Target, arabinose 5-phosphate isomerase KdsD from Archaea: MKVTDIMTKGVYTVEEGTSLAEVLKIMARHQISGLGVVDEFGDIQGVVSDSDIIDAFTTGKDLKNLSVKDIMMPFSIVTYPDEEISEAIRKMAENMIHRIFVVKEKKAEPRTLSKDIVLYPVGIISSSDIVRAVGEGIIE

Starting nanobody (both chains numbered sequentially): QVQLVESGGALVQPGGSLRLSCAASGFKVRWYLMRWYRQAPGKEREWVAGMQSGGTSTSYEDSVKGRFTISRDDARNTVYLQMNSLKPEDTAVYYCNVKIGRRYWGQGTQVTVSS

Predicted starting complex, target first:
């Protein structure tokens, strides 16, 4: 049983400098509770969730001046489409995280002149996805 | 505090072997994508090898496939690069890298392949 067999395919992403206001619009428009944050090369930098947004509201800060980089969780523990789901579960359990991005490694775009390898998000697994898969008999 | 300390760079003859080490602190190497990069004089830093988190899956730049092997010792929190069949074009400063939000780099270790 591979990660790709149960993951939610597709991840909405924004760049680090995206305003919080724009993030809120994206989340409301697409009815999503979180999105990935990437740099200009598509490399994952973090995640922002509805709970991160709520926390920002409670600080009393001027939300108009905040970008997603200011509120995101820096996130670098990831899984891969071909990884065994048991290993992804172990990553989540041992690191006390409730969602994990599924990434592919890609070379940076040509105009960077860099041979850097980026982590491109292609999906996500939540603890809820795992519980649902167990309850549906997909995972024993 | 995240720190990476590379060691093991030396002067070696063509065809020789060398093992580089990257001692990590402030995080567990098992849970992060660990990478080796190198930078030759006058060139941009380039990716050499990587090891996926959690498992044993590895990847290599084409010019080093079959000659270089990345490995990880979780108990010592250390990543290695075994370099075999070294060539003059492998001469570079070698860097260990981890991405935890931003990228962290070690100070580098010099590898020189020369007669």
């Amino acid at each position: 049983m591979k990660v790709t067999d149960i993951m939610t395919k597709g991840v909405y992403t924004v760049e680090e400098g995206t305003s919080l206001a724009e993030v809120l619009k994206i989340m409301a428009r697409h009815q999503i509770s979180g999105l990935g944050v990437v740099d200009e090369f598509g490399d994952i930098q973090g995640v922002v969730s509805d709970s991160d947004i709520i926390d920002a509201f409670t600080t009393g800060k001027d939300l108009k001046n905040l970008s997603v980089k200011d509120i995101m969780m820096p996130f670098s523990i990831v899984t891969y489409p071909d990884e065994e789901i048991s290993e992804a579960i172990r990553k989540m359990a041992e690191n006390m995280i409730h969602r994990i991005f599924v990434v592919k490694e890609k070379k940076a775009e040509p105009r960077t002149l860099s041979k850097d390898i980026v982590l491109y998000p292609v999906g996500i697994i939540s603890s809820s996805d795992i519980v649902r898969a167990v309850g549906e008999g997909i995972i024993e | 505090q995240v720190q990476l300390v590379e060691s093991g760079g030396a002067l070696v003859q063509p065809g020789g072997s060398l093992r580089l080490s990257c001692a990590a602190s402030g995080f567990k190497v098992r849970w992060y994508l660990m990478r080796w990069y190198r930078q030759a004089p006058g060139k941009e830093r380039e990716w050499v090898a990587g090891m996926q988190s959690g498992g044993t899956s590895t990847s290599y730049e084409d010019s080093v496939k079959g000659r270089f092997t990345i490995s990880r010792d979780d108990a010592r929190n250390t990543v290695y690069l075994q370099m075999n069949s070294l060539k003059p074009e492998d001469t570079a400063v070698y860097y260990c890298n981890v991405k935890i939000g931003r990228r962290y780099w070690g100070q580098g270790t010099q590898v020189t392949v020369s007669s």

The structures here were modeled rather than measured, so every effect on binding should be read as a prediction.

## Mutant 1: Y32M/G54K

In the starting design, the first parent, Tyr32 of CDR1 rested against target Ser76 and Ile77, while Gly54 of CDR2 grazed target Glu87 and Lys91. With Y32M/G54K, computed binding went down, and the complex could not be modeled reliably. Losing the aromatic ring or crowding a lysine into glycine's place could each have been responsible.

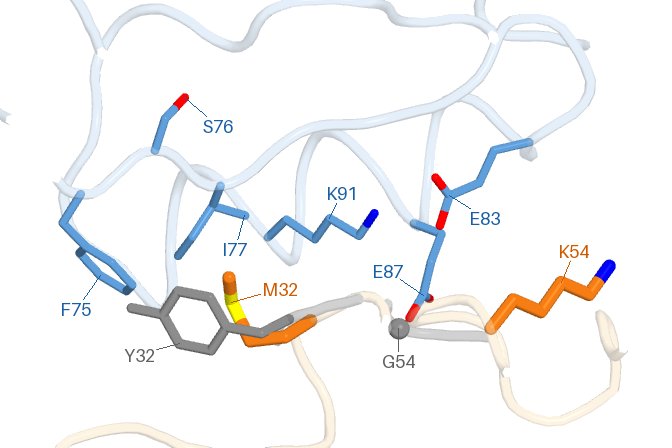
Y32M/G54K near target Ser76, Ile77, Glu87 and Lys91, with old side chains gray, new ones orange and target residues blue. Dashes in these pictures mark polar contacts in a single prediction; the text goes by what most predictions agree on, which may be fewer bonds.

## Mutant 2: S59D

The parent's Ser59, in CDR2, hydrogen-bonded to target Glu105. S59D left computed binding about the same. Asp59 found no lasting partner, as might be expected of an acid facing another acid, and binder Tyr32 slipped off target Ser76. The serine's hydrogen bond appeared dispensable.

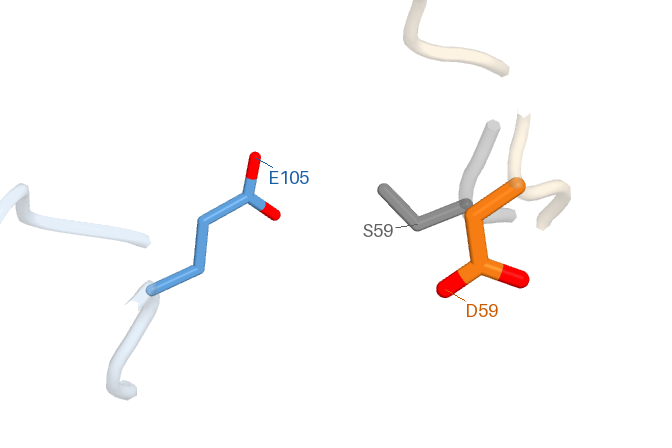
S59D beside target Glu105.

## Mutant 3: S59A

S59A removed the hydroxyl with which the same serine reached target Glu105. Computed binding fell, and no dependable binding geometry emerged. Since aspartate had given up that bond harmlessly, its loss alone was a poor explanation. The position may simply have preferred a polar side chain.

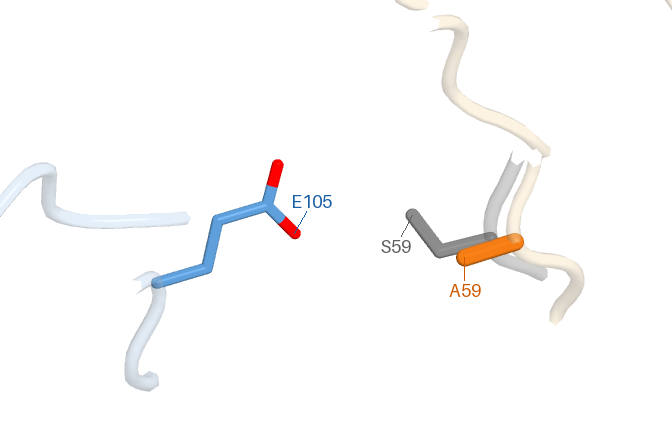
S59A and target Glu105.

## Mutant 4: W31Y/L33I

Both edits lay in CDR1, where Trp31 leaned on the target's helical Arg90, Lys91 and Glu94, and Leu33 touched target Leu119. The pair lowered computed binding and left the nanobody's placement uncertain. A smaller ring may have covered the helix less well, or isoleucine's branching may have fitted poorly; the effects could not be separated.

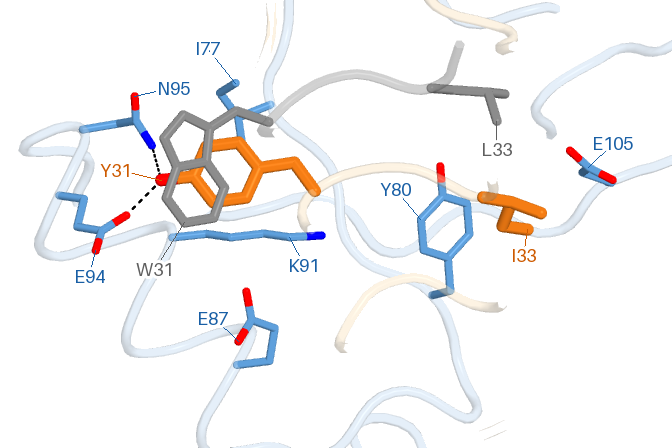
W31Y/L33I, with target residues including Ile77, Lys91, Glu94 and Asn95.

## Mutant 5: Q52R/S53N

In CDR2, Gln52 lay against target Tyr80 and Ser53 hydrogen-bonded to target Lys91. Computed binding went up sharply with Q52R/S53N, which became the parent.

Arg52 kept the Tyr80 contact and added salt bridges to target Asp82 and Glu105. Asn53 hydrogen-bonded to Tyr80 and the backbone of target Val78, while its own backbone bonded to Lys91. These additions probably outweighed the contacts lost between binder Arg30, Trp31 and Glu46 and target Glu87, Arg90 and Lys115, respectively. Neither edit could be credited alone.

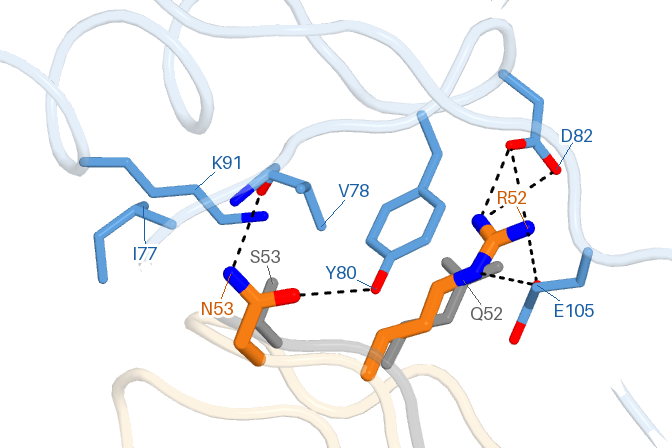
Q52R/S53N among target Val78, Tyr80, Asp82, Lys91 and Glu105.

## Mutant 6: G101F

Gly101 of CDR3 only brushed target Ile44, Gln45 and Phe75. G101F sent computed binding down. Yet the new ring settled against target Pro74, and binder Glu46 and Glu61 gained contacts with target Lys115 and Lys107, respectively. The contacts did not explain the decline, though a bulky, rigid ring may have strained the loop.

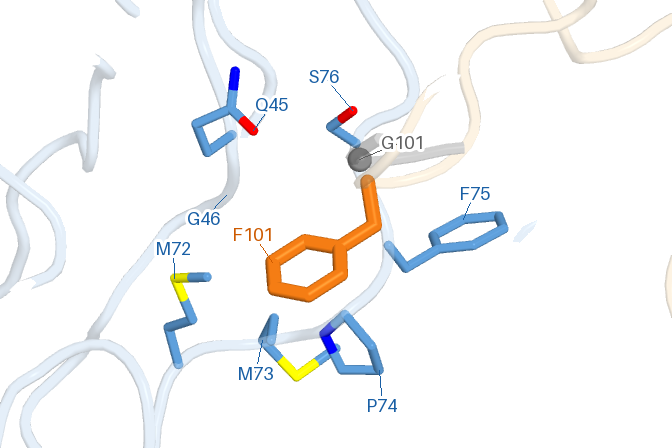
G101F near target Gln45, Pro74, Phe75 and Ser76.

## Mutant 7: I100L/R102P

On either side of that glycine, Ile100 made slight contact with target Phe75, and Arg102 with target Gln45. I100L/R102P raised computed binding and was carried forward.

Leu100 nestled against Phe75 and formed a main-chain hydrogen bond with target Ser76, while Pro102 lightly touched target Gln45 and Pro74. Binder Tyr32 also reached Phe75, and the backbone of binder Gly55 bonded to target Glu87. Leucine's shape may have fitted better, and proline may have steadied the loop.

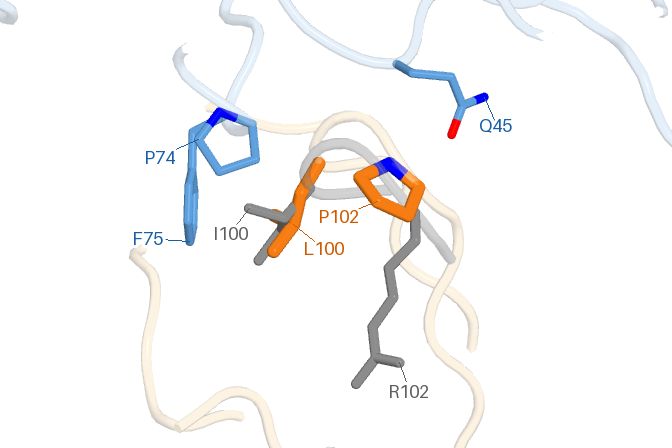
I100L/R102P beside target Gln45, Pro74 and Phe75.

## Mutant 8: Y32H/G54S

The parent's Tyr32 now spanned target Phe75 and Ile77, and Gly54 still skimmed target Glu87 and Lys91. Computed binding dropped steeply with Y32H/G54S.

His32 retained only Phe75, and Ser54 just reached target Glu83. Binder Trp31 traded target Ile77 and Asn95 for Arg90, and binder Asn53 lost its bond to target Tyr80. Either edit could have unsettled these neighboring loops, and poorer cover of hydrophobic Ile77 was one plausible cost.

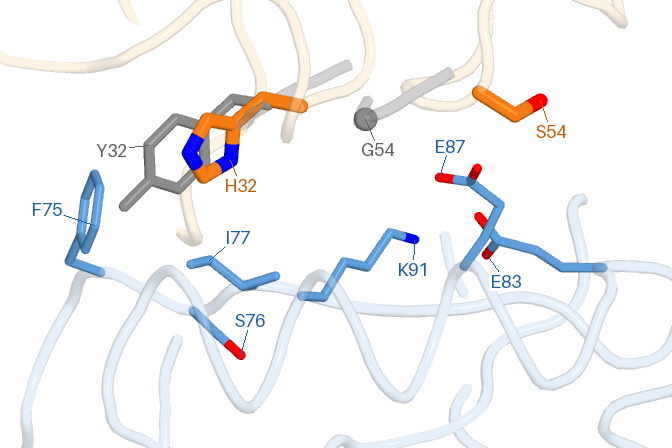
Y32H/G54S with target Phe75, Ile77, Glu83, Glu87 and Lys91.

## Mutant 9: R103K

Arg103 of CDR3 formed a salt bridge with target Asp43 and bonded to the backbone of target Ile117. After R103K, computed binding was essentially unchanged, and the parent was kept. Lys103 preserved the backbone bond and paired with target Asp116 instead, although binder Tyr32 lost target Phe75 and Gly55 lost target Glu87. Either positive side chain seemed to suit this acidic patch.

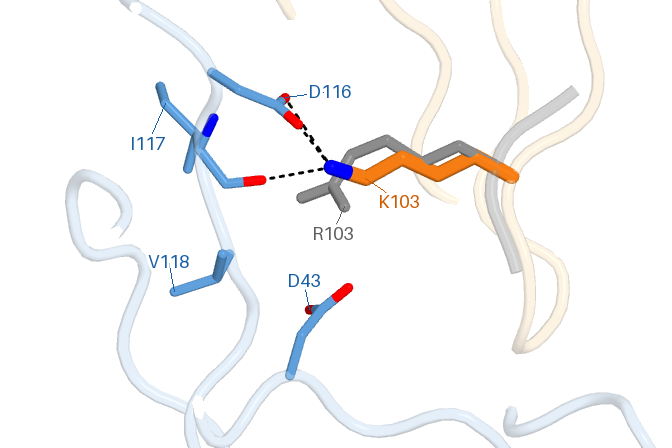
R103K among target Asp43, Asp116, Ile117 and Val118.

## Mutant 10: G26N/R30Y

In CDR1, Gly26 lay at the edge of target Phe75, and Arg30 sat close to the like-charged target Arg90. G26N/R30Y brought computed binding down.

Tyr30 stacked against and hydrogen-bonded to Arg90, and binder Glu46 paired with target Lys115, but Asn26 held no stable contact. Binder Trp31, Tyr32 and Gly55 lost target Ile77, Phe75 and Glu87, respectively. Relieving the apparent repulsion was not enough, perhaps because one or both edits shifted CDR1.

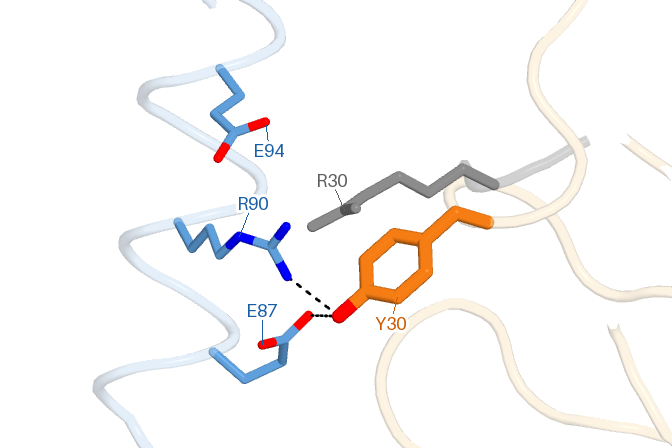
R30Y near target Glu87, Arg90 and Glu94.

## Mutant 11: Y32F/N53W

Tyr32 covered target Phe75 and Ile77, while Asn53 hydrogen-bonded to target Val78, Tyr80 and Lys91. A large fall in computed binding followed Y32F/N53W, and modeling gave no trustworthy complex. Tryptophan was probably too bulky to reproduce asparagine's bonds, although the missing tyrosine hydroxyl could also have mattered.

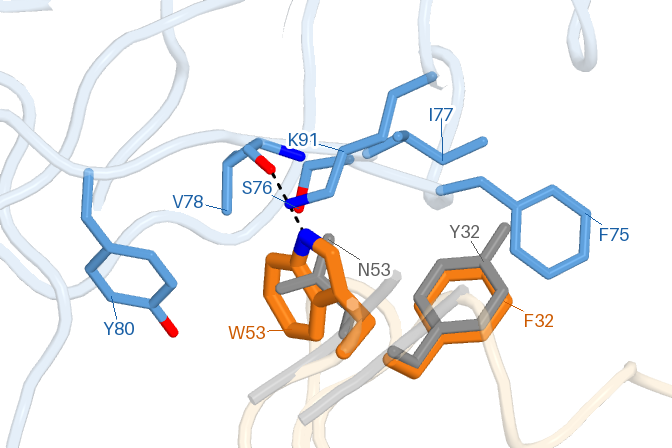
Y32F/N53W with target Phe75, Ile77, Val78, Tyr80 and Lys91.

## Mutant 12: K99H/G101Q

Lys99 of CDR3 paired with target Asp43, bonded to the backbone of target Ile44, and lay along Ile44 and Leu119. Gly101 shared a main-chain hydrogen bond with target Pro74. Computed binding held roughly level with K99H/G101Q, which was not adopted.

His99 hydrogen-bonded to Asp43 and touched target Phe75, Val118 and Leu119. Gln101 bonded to target Asp43, Gln45 and the Ile44 backbone. However, binder Arg35 lost its salt bridge to target Asp116, and Leu100 let go of target Phe75 and Ser76. Gains and losses apparently canceled.

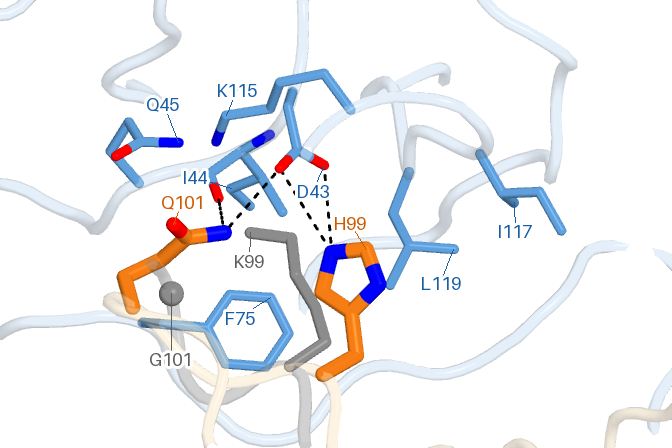
K99H/G101Q among target Asp43, Ile44, Gln45, Phe75 and Leu119.

## Mutant 13: G26K/L100D

Gly26 had only a glancing contact with target Phe75, whereas Leu100 pressed against that ring and bonded through its backbone to target Ser76. G26K/L100D drove computed binding far down.

Lys26 had no consistent partner, and Asp100 merely skirted the largely hydrophobic target surface around Ile44, Phe75 and Leu119. Placing a charge there was the likeliest penalty, though replacing Gly26 may have contributed, since that also happened in mutant 10.

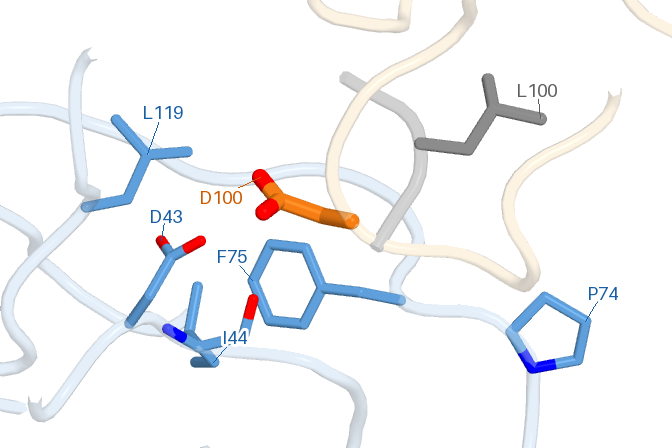
L100D near target Ile44, Pro74, Phe75 and Leu119.

## Mutant 14: R52P

The parent's Arg52 lay against target Tyr80 and bridged to target Asp82 and Glu105. With R52P, computed binding went down. Pro52 made no persistent contact, binder Asn53 lost its bond to target Val78, and the Tyr32 and Gly55 contacts with target Phe75 and Glu87 disappeared. This single edit supported a role for the arginine, although proline may also have distorted CDR2.

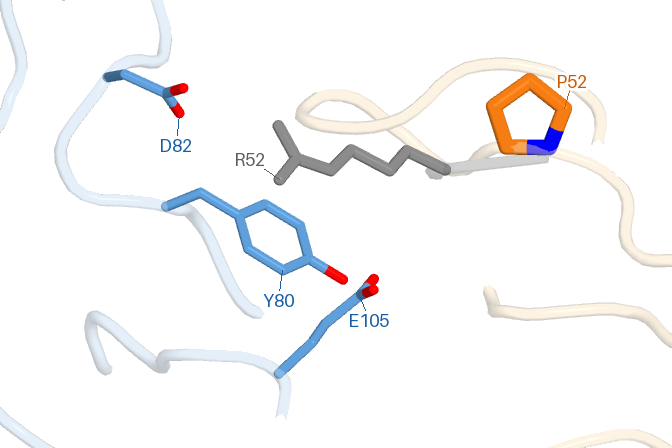
R52P with target Tyr80, Asp82 and Glu105.

## Mutant 15: L33P

Leu33 of CDR1 rested against target Leu119. L33P moved computed binding up and was kept. Pro33 only lightly touched target Tyr80 and Leu119, so direct contacts did not account for the gain. Proline's restricted backbone may have helped hold CDR1 in a suitable shape.

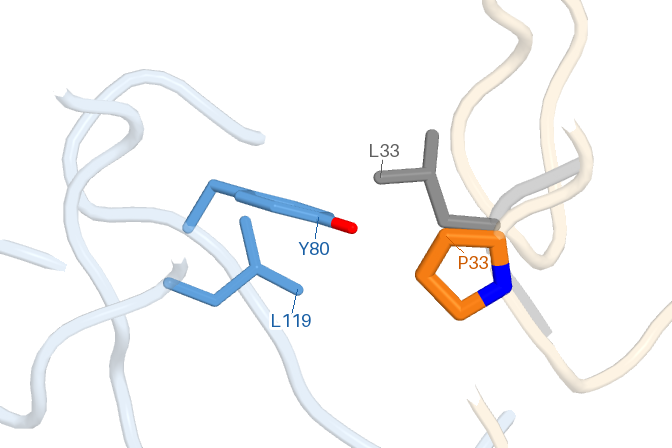
L33P beside target Tyr80 and Leu119.

## The resulting design

Mutant 15 was the best overall, carrying L33P/Q52R/S53N/I100L/R102P. Its interface was modeled with confidence, and its computed binding was far above that of the starting nanobody.

Final sequence: QVQLVESGGALVQPGGSLRLSCAASGFKVRWYPMRWYRQAPGKEREWVAGMRNGGTSTSYEDSVKGRFTISRDDARNTVYLQMNSLKPEDTAVYYCNVKLGPRYWGQGTQVTVSS

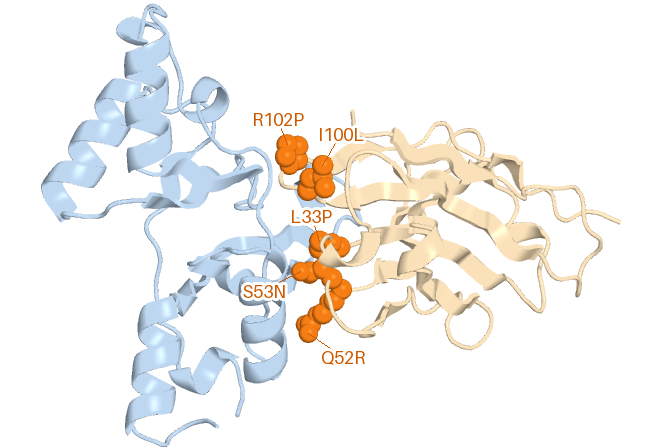
The whole final complex, with the target pale blue, the binder pale orange and side chains that differ from the start as orange spheres.

## What the target asked of a binder

In CDR2, the predictions favored a long, positive side chain at binder position 52, reaching past target Tyr80 to Asp82 and Glu105, beside a compact hydrogen-bonding residue at 53. In CDR3, they favored leucine at 100 against target Phe75, together with proline at 102. Lys99 and either arginine or lysine at 103 suited the acidic patch around target Asp43, though histidine at 99 was tolerated alongside Gln101.

In CDR1, the favored arrangement was Trp31 and Tyr32 over target Ile77, followed by proline at 33. The aromatic residues were only changed in paired edits, so their individual importance remained uncertain. Binder Arg35 and framework Tyr37, Glu46 and Trp47 held the target stretch from Lys115 to Ile117 but were never varied.

The predictions disfavored proline at 52, alanine at 59 and phenylalanine at 101. Less directly, they argued against a bulky ring at 53, an acid at 100, and replacing Gly26 or Gly54.